Scientist: The target is a cytidylyltransferase domain-containing protein from Escherichia coli: MRTKIIAIIPARSGSKGLRNKNALMLIDKPLLAYTIEAALQSEMFEKVIVTTDSEQYGAIAESYGADFLLRPEELATDKASSFEFIKHALSIYTDYESFALLQPTSPFRDSTHIIEAVKLYQTLEKYQCVVSVTRSNKPSQIIRPLDDYSTLSFLTLIIVNIIETQ

The starting minibinder is: MSYLLEVPGIRIASEGDGTPIPLPEPPDEEAREALRRILASLGPRWIVEDDDDAETVSVEEAVEYLREQWAFFYELVRER

Colleague: Every structure and binding effect here is a prediction, not a measurement.

Scientist: What does E79R+R80Y do to the binder?

Colleague: These C-terminal residues have no assignable contacts, since the starting design has no reliable placement on the target. The pair is predicted to be harmful. Placement stays uncertain, so contacts offer no explanation.

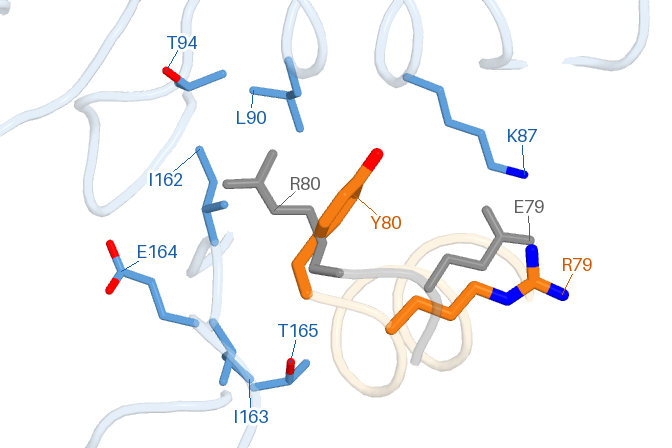
E79R+R80Y near target K87, L90 and I162, with old side chains gray, new ones orange and target residues blue. In every panel, a dashed line is a polar contact in that particular model; the text goes by what most predictions agree on, which may be fewer bonds.

Scientist: And T19A+P44D+E49P?

Colleague: Binder T19 and E49 lie in strands and P44 in a loop, their partners unknown. Predicted binding is about unchanged. No dependable pose emerges, and the start remains the incumbent, the best design so far.

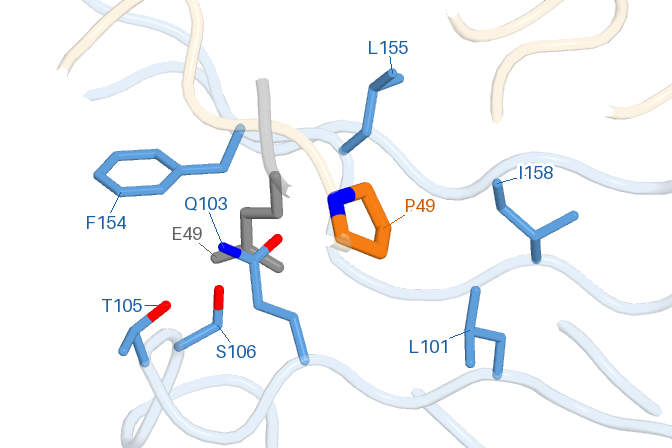
E49P near target Q103, T105 and S106.

Scientist: What about T19A+R45Y+E49P?

Colleague: Binder R45 shares the fourth strand with E49, again without known partners. Predicted binding is weaker, and the pose is too uncertain to say why.

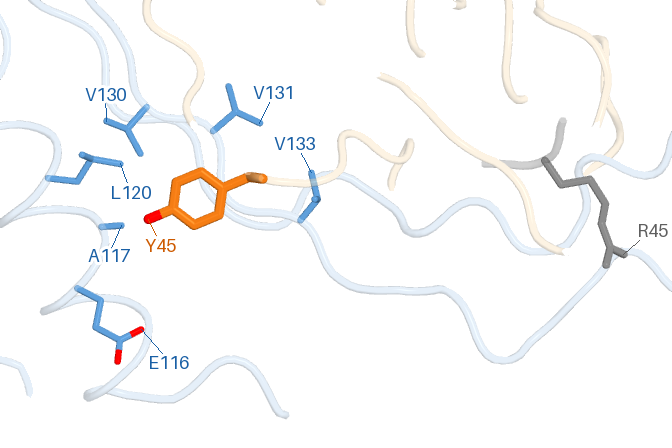
R45Y near target E116, L120 and V133, with the old binder overlaid on the new pose.

Scientist: How does S14R+D51M+A54S fare?

Colleague: It changes two strand residues and loop residue D51 of the unplaced binder. The set is predicted to be harmful, with no trustworthy contacts to interpret.

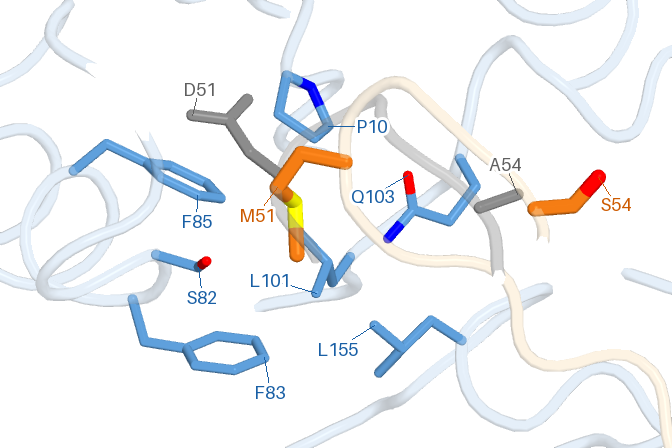
D51M+A54S near target P10, F85 and Q103.

Scientist: And Y3W+S41G+L42Q?

Colleague: These sit in the binder's first strand and first helix, partners unknown. Predicted binding weakens and placement remains unresolved, so the start stays.

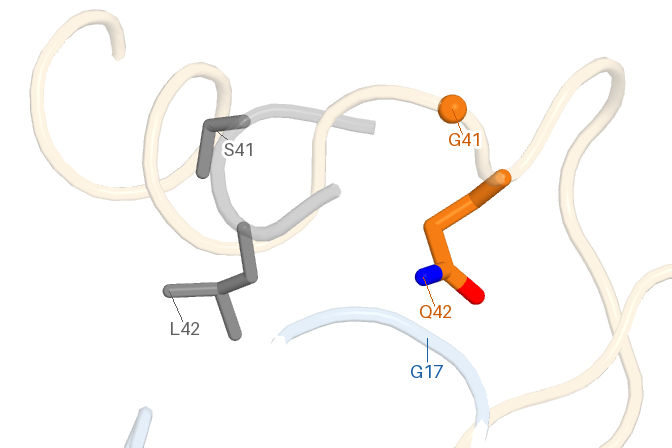
S41G+L42Q near target G17, with the old binder overlaid on the new pose.

Scientist: What happens with P20Y+P44D?

Colleague: Neither binder proline, in the third strand or the loop, has assignable contacts. Predicted binding is stronger, making this the incumbent. A credible pose appears: binder Y20 lies against target E116, A117, L120 and S132 and hydrogen-bonds to E116, while binder D44 hydrogen-bonds to target S150. Tyrosine plausibly suits this partly polar patch, and removing proline may favor a regular strand, but neither substitution is tested alone.

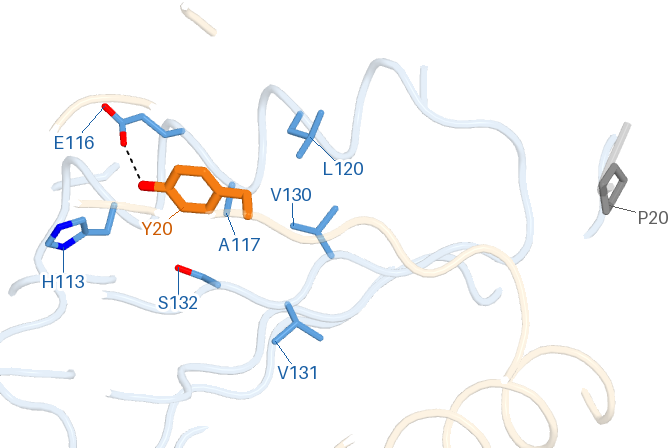
P20Y near target E116, A117, L120 and S132, with the old binder overlaid on the new pose.

Scientist: What about E15G+V48E+D53L?

Colleague: Binder E15 sits against the like-charged target E116, and binder V48 touches target L155. Binder D53 forms salt bridges with target R12 and K21. Predicted binding is far weaker, and the pose becomes unreliable. Removing an acid from a basic site and putting one beside leucine could both contribute.

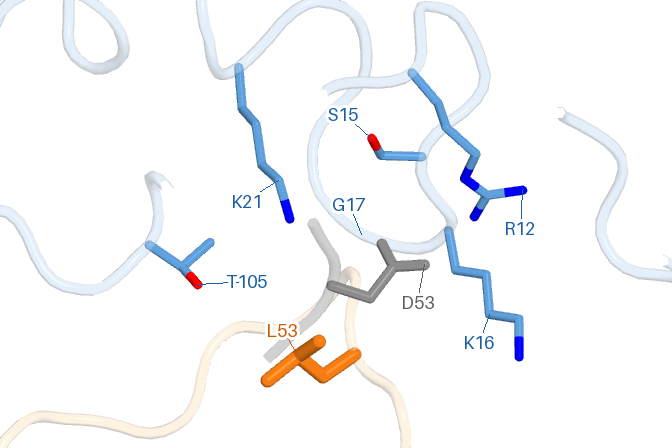
D53L near target R12, K16 and K21, with the variant overlaid on the earlier pose.

Scientist: And G18N+P22F?

Colleague: In the binder's third strand, G18 grazes target H113, V133 and T134, while P22 touches target L120 and L124. The pair is predicted to be helpful and is carried forward. Binder N18 hydrogen-bonds to target E116 and T134, and binder F22 nestles against target L124, Y127 and V130. The amide probably suits its polar neighbors, and the ring its hydrophobic ones.

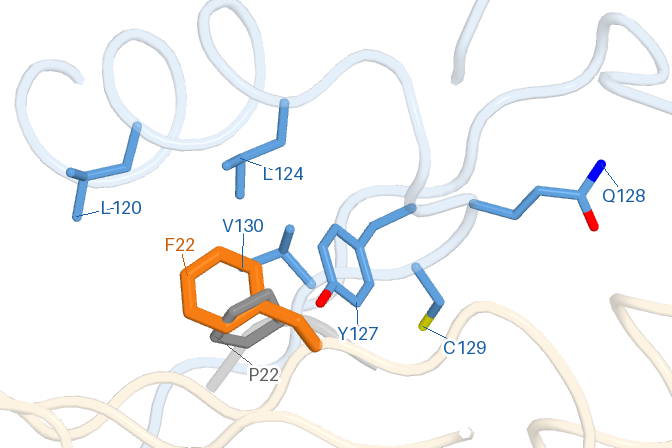
P22F near target L124, Y127 and V130.

Scientist: What does F72D+R80V do?

Colleague: F72, in the binder's second helix, rests on target F83 and K87, and binder R80 on target I162. Predicted binding is weaker. Binder D72 only brushes target F83, binder V80 meets target L90, and some hydrogen bonds to target S153 disappear. A short acid may cover that aromatic surface poorly.

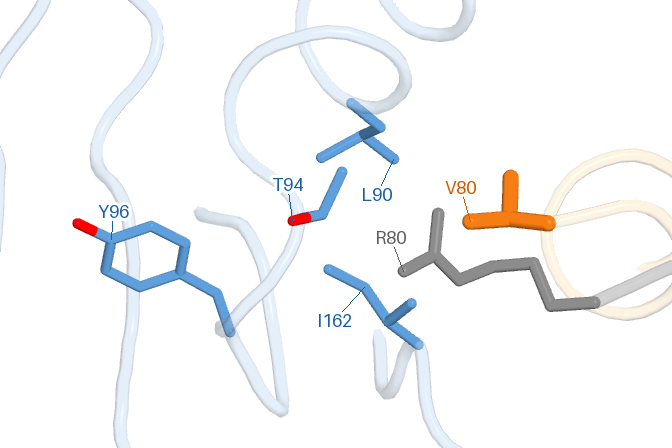
R80V near target L90 and I162.

Scientist: How about L4I+T56V+F72R?

Colleague: Binder L4 has no steady partner, T56 grazes target L152, and F72 touches target F83 and K87. The trial is predicted to be harmful. The pose shifts: binder V56 gains contacts around target Q141, and binder R72 hydrogen-bonds to target S82, but binder N18 loses target H113 and E116. The new packing may not repay what the shift disrupts.

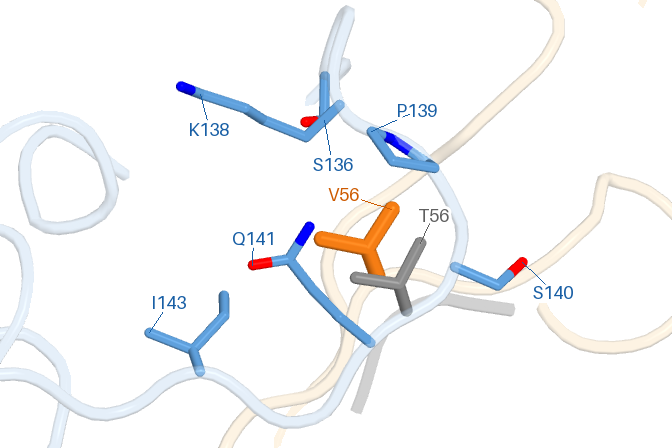
T56V near target P139, Q141 and I143, with the old binder overlaid on the new pose.

Scientist: And I47A+E55D+F72R?

Colleague: Binder I47 touches target L152 and F154 and pairs its backbone with target S153 and L155. Binder E55 lacks steady contacts, and F72 sits as before. Predicted binding weakens. Binder A47 loses target L152 and the L155 bond, binder D55 grazes target R144, and binder R72 retains target F83. Alanine may be too small to support the paired strand.

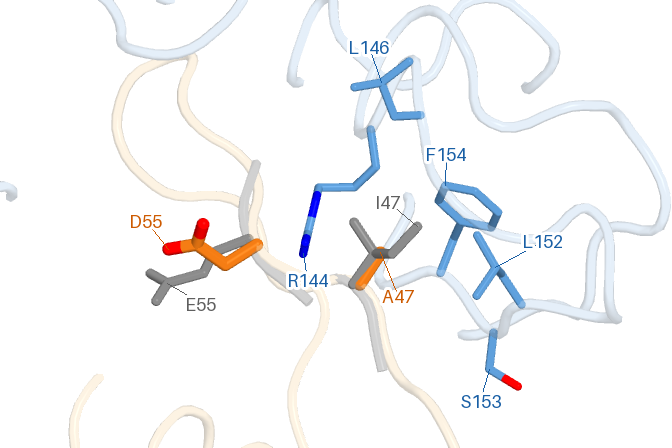
I47A+E55D near target R144, L152 and F154.

Scientist: What about D44E+D51E+V77E?

Colleague: Binder D44 now has no steady contact, D51 forms salt bridges with target R12 and R71, and V77 touches target I162 and E164. These substitutions are predicted to be harmful together. Binder E51 keeps only the R71 bridge, binder E77 meets target Q128, and the fourth strand loses backbone bonds to target S153 and L155. That loosening may outweigh the polar contacts gained nearby.

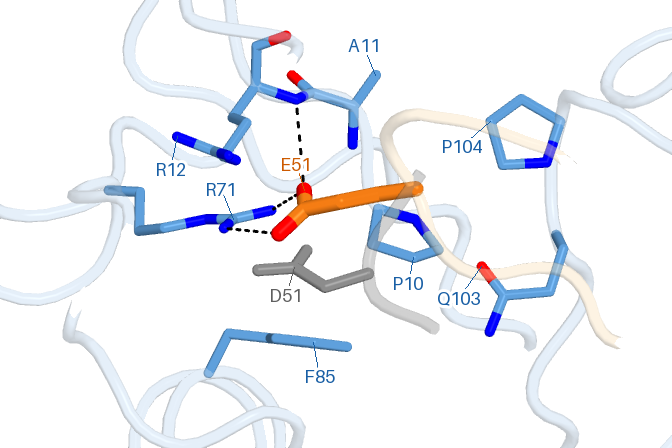
D51E near target R12, R71 and Q103.

Scientist: And L4I+R45Y+W46F?

Colleague: Binder L4 has no steady partner, R45 touches target L152 and pairs with S153, and W46 lies on target V133, S153 and L155. Predicted binding is stronger, giving a new incumbent. Binder Y45 touches target S150 and adds backbone pairing with T151. Binder F46 keeps the tryptophan's partners, and I4 still has none. Longer strand pairing may explain the gain, though no substitution is isolated.

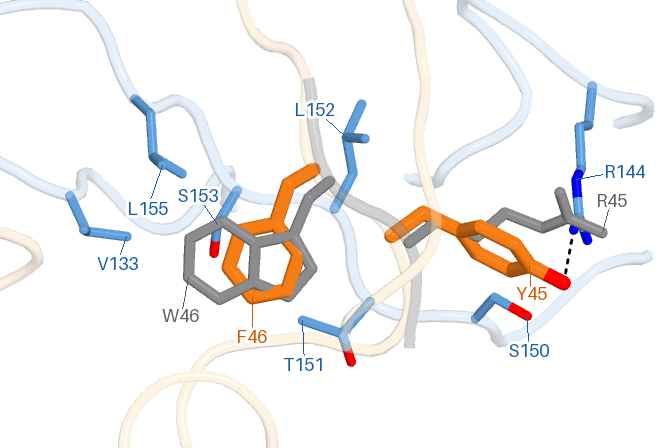
R45Y+W46F near target V133, S150, T151 and S153.

Scientist: What does Y20V+F22P do?

Colleague: Together these binder rings cover target H113, E116, A117, L120, L124, Y127, V130 and S132. The pair is predicted to be very harmful. Binder V20 reaches only target L120, and binder P22 skims target Q128 and C129. Small side chains apparently cannot fill this broad patch, and the tyrosine's hydrogen bond is gone.

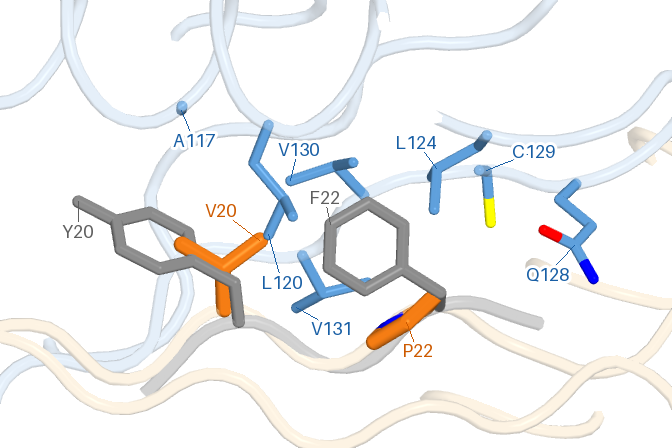
Y20V+F22P near target L120, L124 and V130.

Scientist: How does R11A+T19A+I47A fare?

Colleague: Binder R11 touches target L124 and Y127, T19 pairs with target V133, and I47 rests on target L152 and F154. Predicted binding is weaker. The backbone bonds at these positions survive, but binder A11 loses target L124 and binder A47 loses target L152. Reduced side-chain packing is a likely cost.

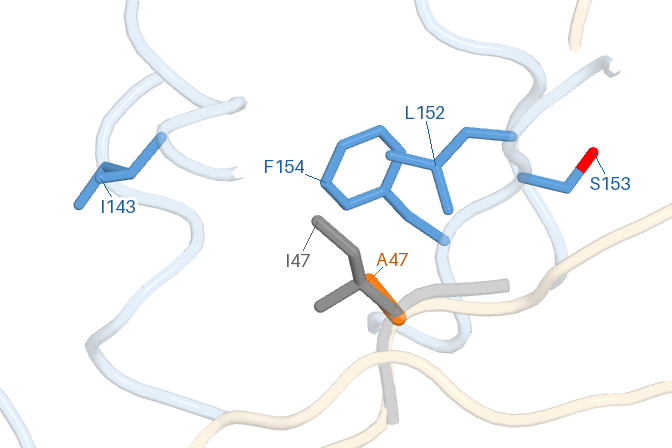
I47A near target L152 and F154.

Scientist: And E49P+F72R+L76I?

Colleague: Binder E49 hydrogen-bonds to target Q103 and T105, F72 touches target F83 and K87, and L76 touches that same lysine. The combination is predicted to be helpful and is kept. Binder P49 rests on target Q103, and binder D50 gains a salt bridge to target K16. Binder R72 and I76 both touch target F83, although R72 is near the like-charged K87. Proline may position the adjoining acidic stretch, but E49P and F72R also occur in losing trials, so individual credit is unclear.

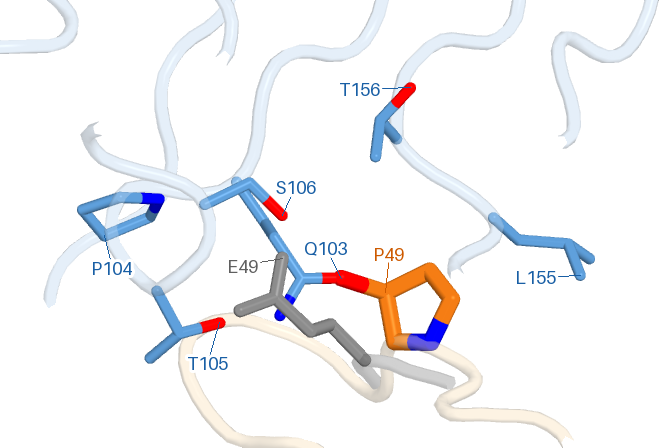
E49P near target Q103, P104 and T105.

Scientist: Which design is best overall?

Colleague: This incumbent, carrying L4I+G18N+P20Y+P22F+P44D+R45Y+W46F+E49P+F72R+L76I. Its interface is confidently modelled, and predicted binding is far stronger than at the start. Its sequence is: MSYILEVPGIRIASEGDNTYIFLPEPPDEEAREALRRILASLGDYFIVPDDDDAETVSVEEAVEYLREQWARFYEIVRER

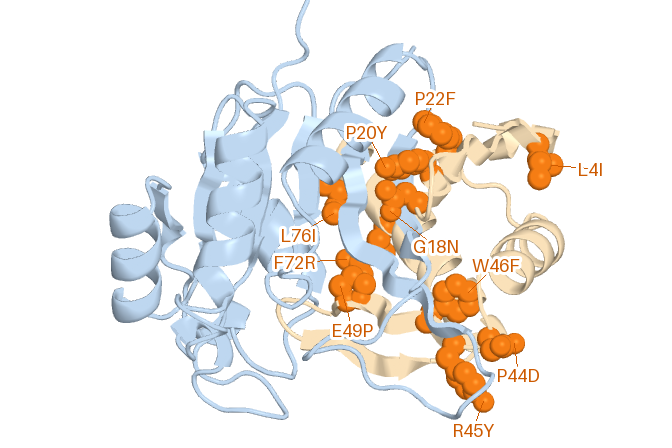
The final complex, with the target pale blue, the binder pale orange and side chains differing from the start as orange spheres.

Scientist: What does this target want from a binder?

Colleague: The predictions favor two binder strands that pair with the target's backbone. One follows target Q128 to V133, with polar N18 and aromatic Y20 and F22 covering the neighboring helix. The other follows target T151 to L155, with aromatics at binder positions 45 and 46 and branched hydrophobic residues at 47 and 48. They also favor acids at binder positions 50 to 53, facing target R12, K16, K21 and R71, and sizable helix side chains at binder positions 72, 73 and 76 against target F83.

They disfavor designs that shrink binder positions 20, 22 or 47, remove the acid at 53, or put acids at 48, 72 or 77. Because the substitutions come in groups, each of these preferences remains an inference.